# Substitutions in a nanobody against a bacterial peptidyl-prolyl cis-trans isomerase

Target, a bacterial peptidyl-prolyl cis-trans isomerase: MKVQNENSVVALEYEVKDAATGEVVDSNKGGQPLEFITGKGQIIPGLEKGLEGMEKGESADILVKAADAYGEVNPEAKQTLPIEQFEGVDLKEGMTLYGQGEDGQTVQVTVESFNDKEVNIDFNHPLAGKDLMFNVTVLDTREATPEEAASGQVGGPDEGDSCGTGCGCH

Starting nanobody, numbered sequentially along the chain: QVQLVEYGGGSVQAGGYLRLSCVASGSTSGIVSMGWYRQAPGKERELVASIILRDLINYADSVKGRFTISRDNAKNTVYLQMNSLKPEDTAVYYCAALKVDYPPERYWGQGTQVTVSS

Folding the sequences together gives this model.
């Protein structure tokens, strides 16, 4: 069965590198497979498109341009704050800080730079502006069941709670 | 899509006061910053005040102590109280919002004129 653009359940092994530097930025090799359903926005669009038509056991290198990954860097997503608002924080360039948005959601920001007066924070995704090279292996691919397609959950609404014969709950 | 609408602009004498408001509507989930910018004729648009991540505030040096930014999160509304107004505060005042629903986008209102006469 080939990966479809909708309602395929895929189990994926991957390693992703910054295409420009070759630095590994994420990997699930040696760990649990990434499981998702296509057509549900569960993975970045460029990767989902690159997986279309792949079969179980197939491996590929997929180049995903920044626009189809985490977006281009938006310079207007950078903000400046007085350093006094960071009193007690041991600031370092590149560090991650967390705050709350207007609706109470946790928001991750990066300290881009600072001096004795100001801190520049960056709301762009850490991988924004990067072309990404995915090395992938499709470990399994099948049609989603109606329950999976409706719920968006691999195995359906109850699979995450099930500790049946497959998980060793003795 | 976020729409921003400014209210409260107008003409006042120097030393007077105005209160601007900006109402955000549409897909407002994910807004992390709202604030005010201004542009005088022949000048670049400049920051006046912003609220970032709910409670972090930045003011331009030229307005500190005279202007106060505040927010009503329940109404997606940001306010700018402008006291002790000076002729150099004359400008079009724009509301802006930053939304981080990837990719991040900045949205602008249409602007409201503030004129301070001597």
């Amino acid at each position: 069965m080939k990966v479809q653009n909708e309602n395929s359940v895929v189990a994926l092994e991957y390693e992703v590198k910054d295409a420009a530097t070759g630095e590994v930025v994420d990997s699930n090799k040696g760990g649990q497979p990434l499981e998702f359903i296509t057509g549900k926005g569960q993975i970045i669009p460029g990767l989902e498109k690159g997986l279309e038509g792949m079969e179980k056991g197939e491996s590929a290198d997929i180049l995903v341009k920044a626009a189809d990954a985490y977006g281009e860097v938006n310079p207007e997503a950078k903000q400046t704050l007085p350093i006094e608002q960071f009193e007690g924080v041991d600031l370092k360039e590149g560090m991650t800080l967390y705050g709350q948005g207007e609706d109470g959601q946790t928001v991750q920001v990066t300290v881009e730079s600072f001096n004795d007066k100001e801190v520049n924070i960056d709301f762009n995704h850490p991988l924004a502006g990067k072309d990404l090279m995915f090395n992938v292996t499709v470990l399994d691919t099948r049609e989603a069941t109606p329950e999976e397609a409706a719920s968006g959950q691999v195995g359906g609404p109850d699979e995450g709670d099930s500790c049946g014969t497959g998980c060793g709950c003795h | 899509q976020v729409q921003l609408v400014e209210y409260g602009g107008g003409s006042v004498q120097a030393g007077g006061y105005l209160r601007l408001s900006c109402v955000a509507s549409g897909s407002t989930s994910g807004i992390v910053s709202m604030g005010w910018y201004r542009q005088a004729p022949g000048k670049e648009r400049e920051l006046v005040a912003s609220i970032i991540l709910r409670d972090l505030i930045n003011y331009a040096d030229s307005v500190k102590g005279r202007f106060t930014i505040s927010r009503d999160n329940a109404k997606n509304t940001v306010y700018l109280q402008m006291n002790s107004l000076k002729p150099e505060d004359t400008a079009v005042y724009y509301c802006a919002a930053l939304k981080v629903d990837y990719p991040p986008e900045r949205y602008w209102g249409q602007g409201t004129q503030v004129t301070v006469s001597s």

All structures and binding outcomes described here were predicted by computation, and none came from an experiment.

## 1. Arg106→Lys

For this binder, Arg106→Lys was predicted to help binding. The CDR3 arginine had rested against target Glu76 and hydrogen-bonded to its backbone. Lysine gave up that bond but still lay against the glutamate, keeping a positive charge beside an acidic residue. Binder Leu53 also lost contact with target Gly99. These losses did not explain the gain, though they suggested that the arginine's hydrogen bond was dispensable. The candidate became the working design.

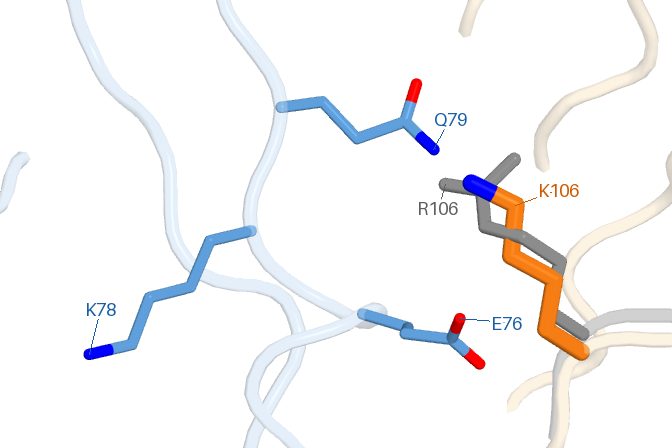
Arg106→Lys near target Glu76, Lys78 and Gln79, with the old side chain in gray, the new one in orange and target residues in blue. Each close-up shows one of several predicted models, with close polar atoms joined by dashes; the discussion ignores those that don't recur across predictions.

## 2. Arg54→His

Arg54→His appeared beneficial to binding in the model. In the working design, this CDR2 residue had shared a main-chain hydrogen bond with target Gln100, which the shorter, largely uncharged histidine only grazed. Next door, binder Leu53 recovered its contact with target Gly99 and let go of Gln100. A better seating of that leucine may have contributed, but the contacts offered no firm explanation. His54 was carried forward with Lys106.

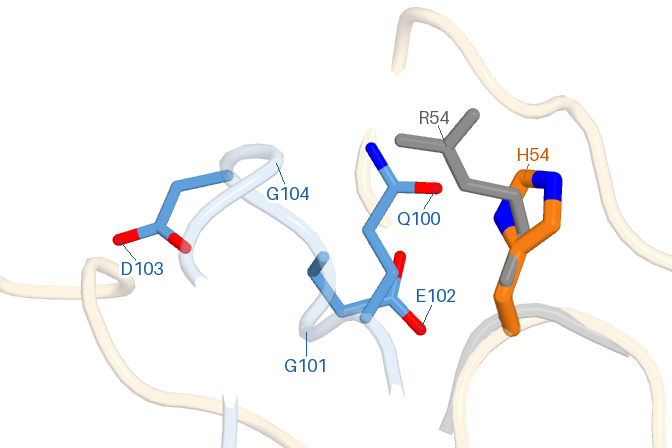
Arg54→His beside the target stretch from Gln100 to Gly104.

## 3. Leu53→Glu + Ile57→Val

As a result of Leu53→Glu + Ile57→Val, predicted affinity fell sharply, and the nanobody could no longer be placed reliably on the target. Both positions lay in CDR2. Leu53 had sat on a nonpolar patch formed by target Gly99, Val107 and Phe123, while Ile57 had hydrogen-bonded through its backbone to target Gln85. Burying a carboxylate on that patch would be costly, making glutamate the likelier culprit, although this pair alone could not establish that. Neither substitution was kept.

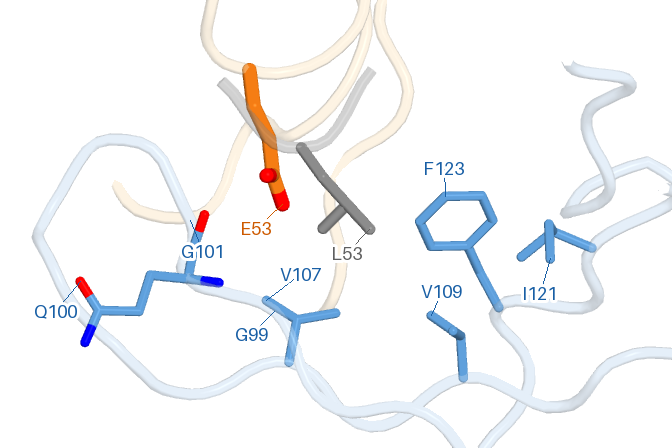
Leu53→Glu among target residues including Gly99, Val107, Val109 and Phe123.

## 4. His54→Lys + Val100→Leu

For this binder, His54→Lys + Val100→Leu improved predicted binding. Lys54 lay against target Gln100 and restored the main-chain hydrogen bond that histidine had lacked. In CDR3, Val100 had only brushed target Val107 and Phe123, whereas leucine, one carbon longer, reached far enough to pack against the phenylalanine ring.

CDR1 gave up some contacts: binder Ser29 lost its hydrogen bond to target Asp103, and binder Ile31 lost both its main-chain bond and its packing with target Glu102. The new interactions presumably outweighed these, though the credit could not be divided between the substitutions. The working design now carried Lys54, Leu100 and Lys106.

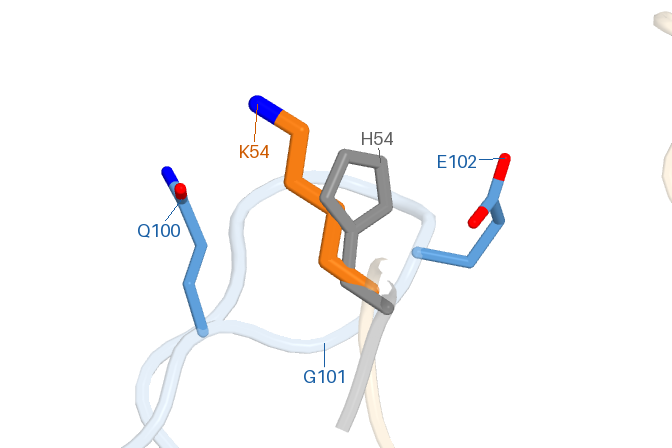
His54→Lys alongside target Gln100, Gly101 and Glu102.

## 5. Pro104→Ile

Pro104→Ile appeared strongly detrimental to modelled binding. The CDR3 proline had nestled against target Ala77, Phe123 and Asn124, with a backbone hydrogen bond to Asn74. Isoleucine preserved all of this except the Asn124 contact, and binder Tyr102 slipped off target Tyr70. A new hydrogen bond and packing between binder Asn73 and target Glu102 did not compensate. So large a penalty for so few lost contacts suggested that proline's ring also held the loop in shape. Pro104 stayed.

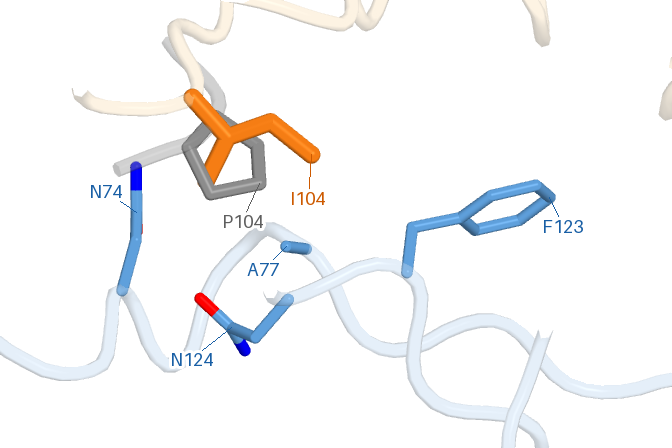
Pro104→Ile with target Asn74, Ala77, Phe123 and Asn124.

## 6. Ile57→Glu

After Ile57→Glu, predicted affinity held about steady. The backbone hydrogen bond to target Gln85 disappeared, and the glutamate made only glancing contact with target Leu81, Pro82 and Gln85. Tolerance of a charge in place of a hydrocarbon implied that this side chain was fairly exposed and contributed little. The working design was unchanged.

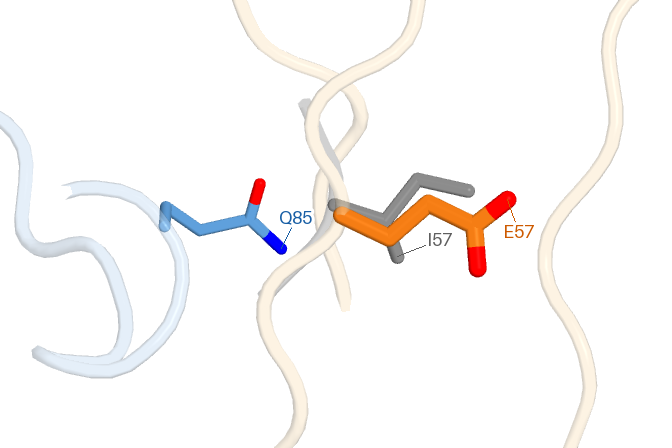
Ile57→Glu next to target Gln85.

## 7. Pro104→Gly

For this binder, Pro104→Gly was predicted to hinder binding severely, and no dependable bound arrangement emerged. Glycine removed the ring that had touched target Ala77, Phe123 and Asn124, and replaced the most constrained backbone with the most flexible. As with isoleucine, loss of the loop's shape was a plausible cause. The substitution was discarded.

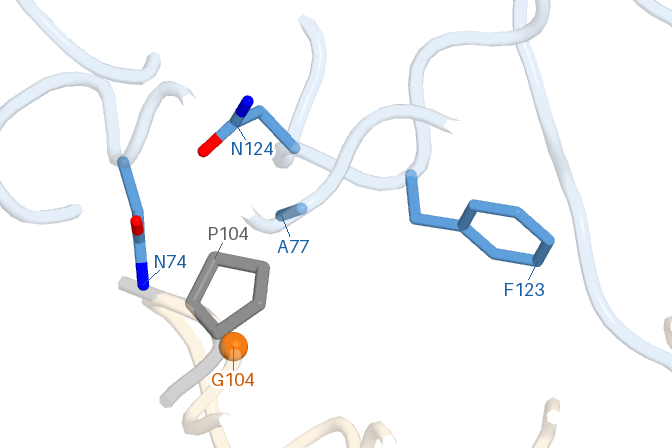
Pro104→Gly facing target Asn74, Ala77, Phe123 and Asn124.

## 8. Leu100→Thr + Tyr102→His

Leu100→Thr + Tyr102→His appeared detrimental to predicted binding. Thr100 still met target Phe123, albeit with less nonpolar surface to offer. Tyr102 had lain against target Tyr70 and His125, but the smaller histidine found no stable partner, and binder Pro104 lost its contact with Phe123. CDR3 seemed to have loosened its hold on these aromatic residues, though either substitution could have been responsible. Both were dropped.

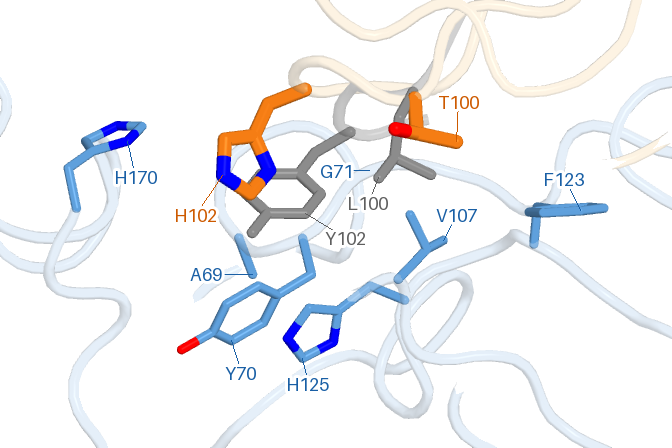
Leu100→Thr + Tyr102→His with target residues including Tyr70, Val107, Phe123 and His125.

## 9. Ser33→Phe + Leu53→Phe

With Ser33→Phe + Leu53→Phe, computed affinity decreased. In CDR1, Ser33 had hydrogen-bonded to target Gln79, which phenylalanine could only lean against. Phe53 kept the leucine's contacts with target Gly99, Val107 and Phe123 and extended to Val109. However, binder Lys54 lost its main-chain bond to target Gln100, and binder Lys106 left target Glu76. The two bulky rings may have nudged the nanobody out of register, but their effects were not separable. The working design stood.

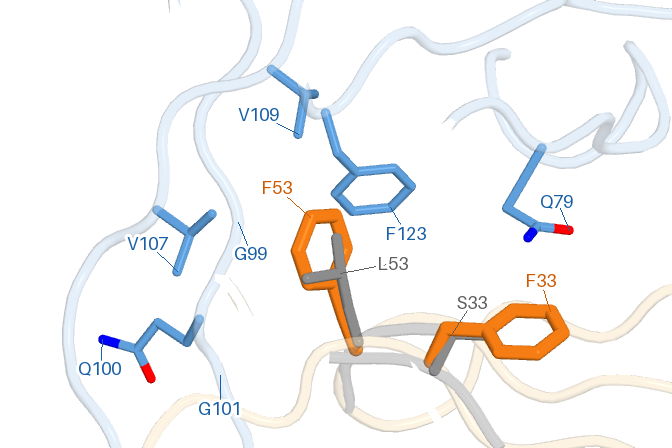
Ser33→Phe + Leu53→Phe with target residues including Gln79, Gly99, Val107, Val109 and Phe123.

## 10. Ser50→Asn + Leu98→Gln

For this binder, Ser50→Asn + Leu98→Gln greatly hindered predicted binding, leaving the complex without a credible geometry. Ser50, in CDR2, had scarcely reached target Gln79, whereas Leu98, in CDR3, had packed against target Ala77 and Phe123. A polar amide would suit that hydrophobic site poorly, so glutamine was the more natural suspect, though asparagine could not be cleared. Neither was retained.

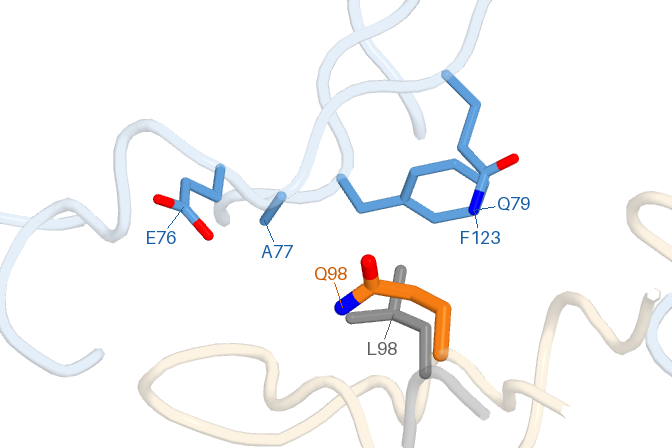
Leu98→Gln near target Glu76, Ala77, Gln79 and Phe123.

## 11. Leu56→Gly + Tyr102→Gln

Leu56→Gly + Tyr102→Gln appeared unfavorable for binding in the prediction. Leu56, in CDR2, had covered target Leu81 and Gln85, and glycine left almost nothing to touch them. Gln102 held on to target Tyr70 but not His125. Binder Pro104 again came away from target Phe123, as it had in the candidate with His102, hinting that the tyrosine helped position its neighbor. With packing lost in two loops, neither substitution could take the blame alone, and both were set aside.

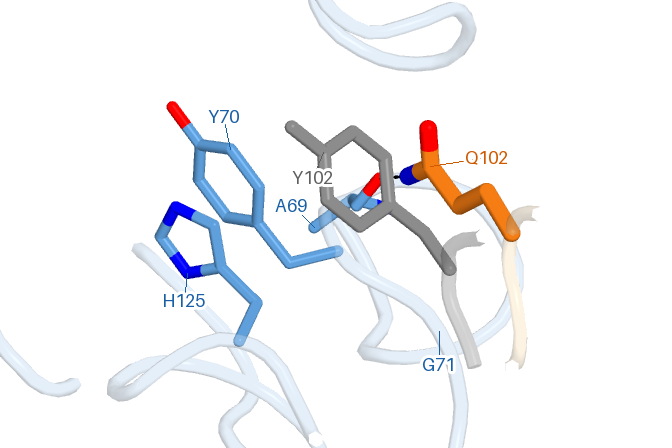
Tyr102→Gln beside target Ala69, Tyr70, Gly71 and His125.

## 12. Asn58→Leu

As a result of Asn58→Leu, predicted affinity dropped steeply. The CDR2 asparagine had hydrogen-bonded to the backbone of target Thr80 while resting on Pro82. Leucine, similar in size, touched both residues but could not make the bond. It probably covered a polar backbone group on the target strand without satisfying it, a cost that nonpolar contact did not repay. Asn58 remained.

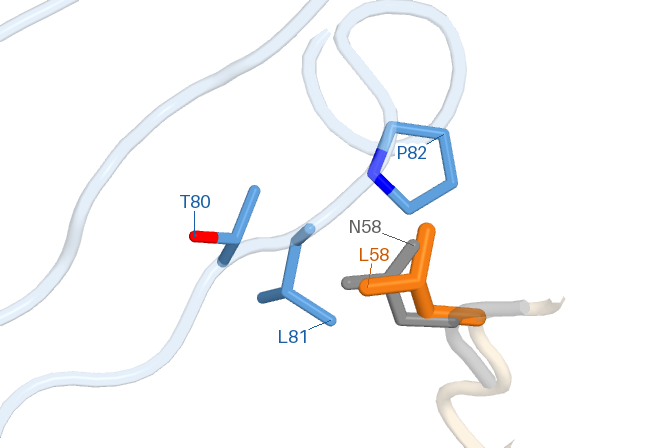
Asn58→Leu against target Thr80, Leu81 and Pro82.

## 13. Ser33→Pro

For this binder, Ser33→Pro was expected to hinder binding. Proline traded the serine's hydrogen bond to target Gln79 for packing against Gln79 and Phe123. Meanwhile, binder Val32 and Leu53 both lost Phe123, and binder Lys54 lost its main-chain bond to target Gln100. Together with the Phe33 candidate, this suggested that a small hydrogen-bonding residue here helped keep the surrounding loops aligned. The serine was kept.

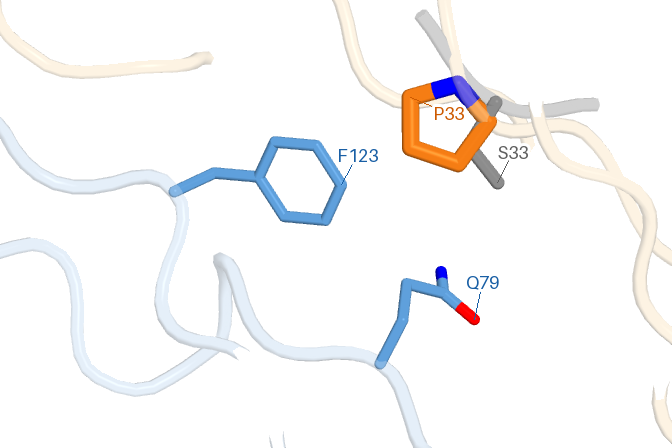
Ser33→Pro with target Gln79 and Phe123.

## 14. Leu53→Ile + Pro104→Asn

Leu53→Ile + Pro104→Asn appeared highly detrimental to computed binding, and the model did not settle on a trustworthy complex. Both original residues had contacted target Phe123, one from CDR2 and one from CDR3. Given the earlier results at position 104, losing the proline could have been sufficient, so little could be concluded about the β-branched isoleucine at 53. The pair was rejected.

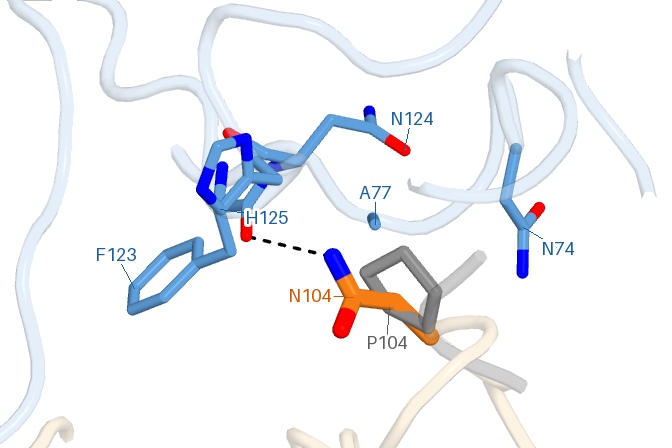
Pro104→Asn near target Asn74, Ala77, Phe123, Asn124 and His125.

## 15. Leu98→Tyr

Following Leu98→Tyr, predicted affinity decreased dramatically, with no convincing placement of the nanobody. The leucine had fitted against target Ala77 and Phe123, where a longer, rigid ring with a hydroxyl may have had no room. Taken with the Gln98 candidate, this pointed to a site selective for a medium-sized aliphatic group. Leu98 stayed.

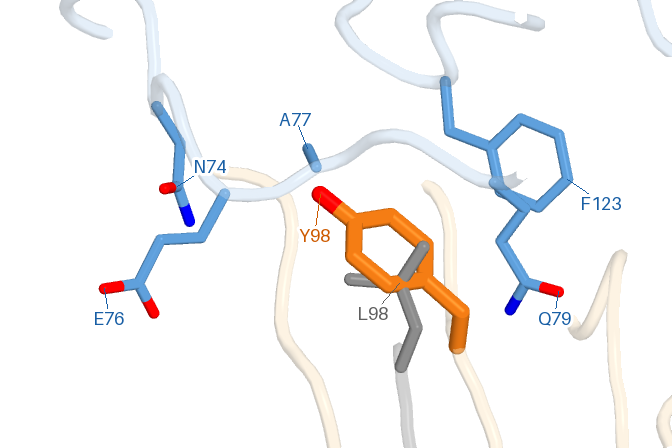
Leu98→Tyr among target Asn74, Glu76, Ala77, Gln79 and Phe123.

## 16. Ile57→Val

For this binder, Ile57→Val was predicted to be essentially binding-neutral. Like glutamate, valine lost the backbone bond to target Gln85 and only skimmed target Leu81, Pro82 and Gln85. Its harmlessness here strengthened the inference that Leu53→Glu had caused the collapse in candidate 3, although that candidate had been built on an earlier working design. With nothing gained, isoleucine was retained.

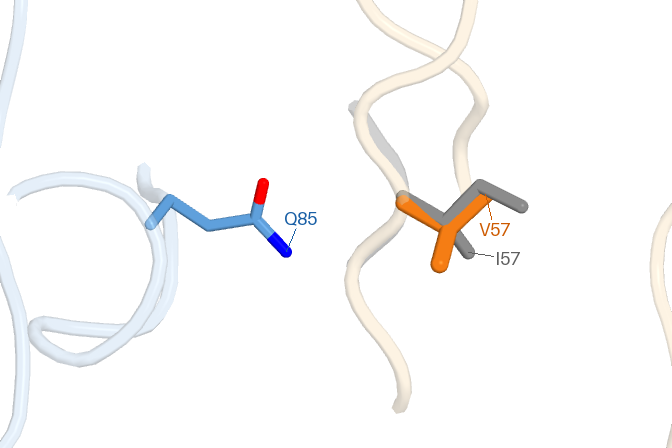
Ile57→Val beside target Gln85.

## 17. Pro104→Glu

Pro104→Glu appeared very damaging to predicted binding, and the bound orientation became uncertain. The substitution put a charge where proline had met target Ala77, Phe123 and Asn124. Since nonpolar isoleucine and tiny glycine had also fared badly, the simplest common explanation was the loss of proline's compact, rigid ring. The working design kept it.

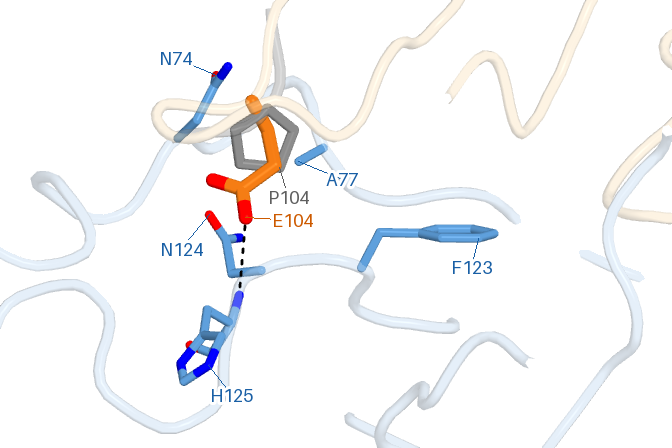
Pro104→Glu with target Asn74, Ala77, Phe123, Asn124 and His125.

## 18. Ser50→Ile

With Ser50→Ile, modelled affinity held roughly level. Isoleucine, like serine, made only marginal contact with target Gln79, so the added bulk found nothing useful to do. This tolerance was consistent with Leu98→Gln driving the loss in candidate 10, without proving that asparagine was harmless at position 50. The substitution was not adopted.

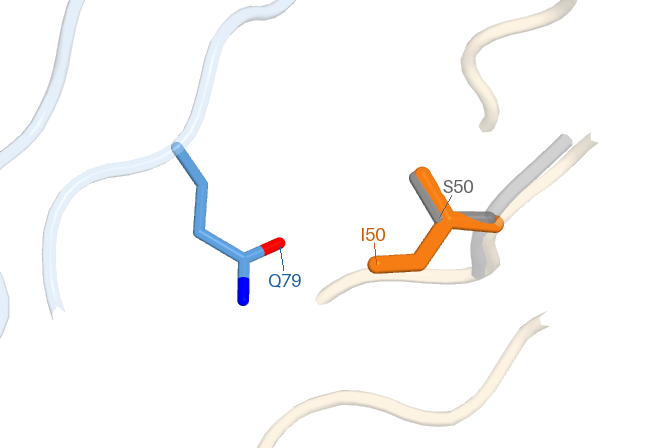
Ser50→Ile near target Gln79.

## The final design

The best design was candidate 4, which differed from the start by Arg54→Lys + Val100→Leu + Arg106→Lys. Its predicted binding was far better than that of the starting nanobody, though the modelled interface carried only moderate confidence.

Final sequence: QVQLVEYGGGSVQAGGYLRLSCVASGSTSGIVSMGWYRQAPGKERELVASIILKDLINYADSVKGRFTISRDNAKNTVYLQMNSLKPEDTAVYYCAALKLDYPPEKYWGQGTQVTVSS

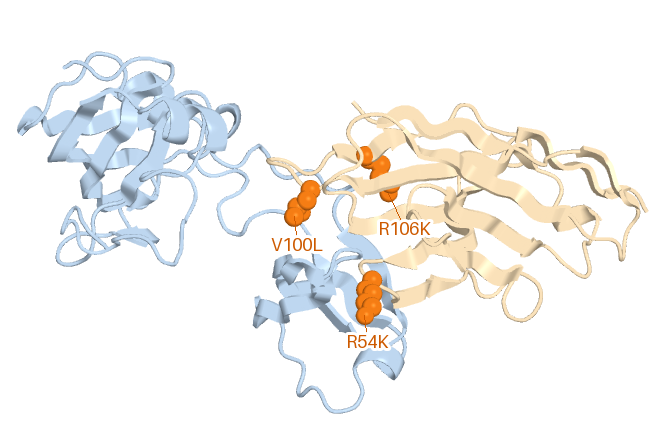
The whole final complex, with the target in pale blue, the binder in pale orange and side chains that differ from the start as orange spheres.

## What this target wants from a binder

The predictions favored a close-fitting hydrophobic cluster around target Phe123, supplied by binder Val32, Ile52, Leu53, Leu98, Leu100 and Pro104. The clearest preferences were for proline at 104 and leucine at 98. Leucine also looked best at 53 and 100, and tyrosine at 102 against target Tyr70 and His125, although those positions changed only in pairs, as did Leu56, which covered target Leu81.

Around this cluster, the models favored small polar side chains with specific partners: binder Asn58 for the backbone of target Thr80, and binder Ser33 for target Gln79. Lysine was preferred to arginine at 106, beside target Glu76, and was also accommodated at 54, against target Gln100. Framework Arg71 formed a salt bridge with target Glu102, with framework Lys75 alongside, but neither was varied. Binder positions 50 and 57 tolerated the single substitutions tried, without benefit.

The predictions argued against replacing Pro104, enlarging Leu98, bringing charged or polar groups into the hydrophobic cluster, and exchanging the hydrogen bonds of Ser33 or Asn58 for nonpolar contact.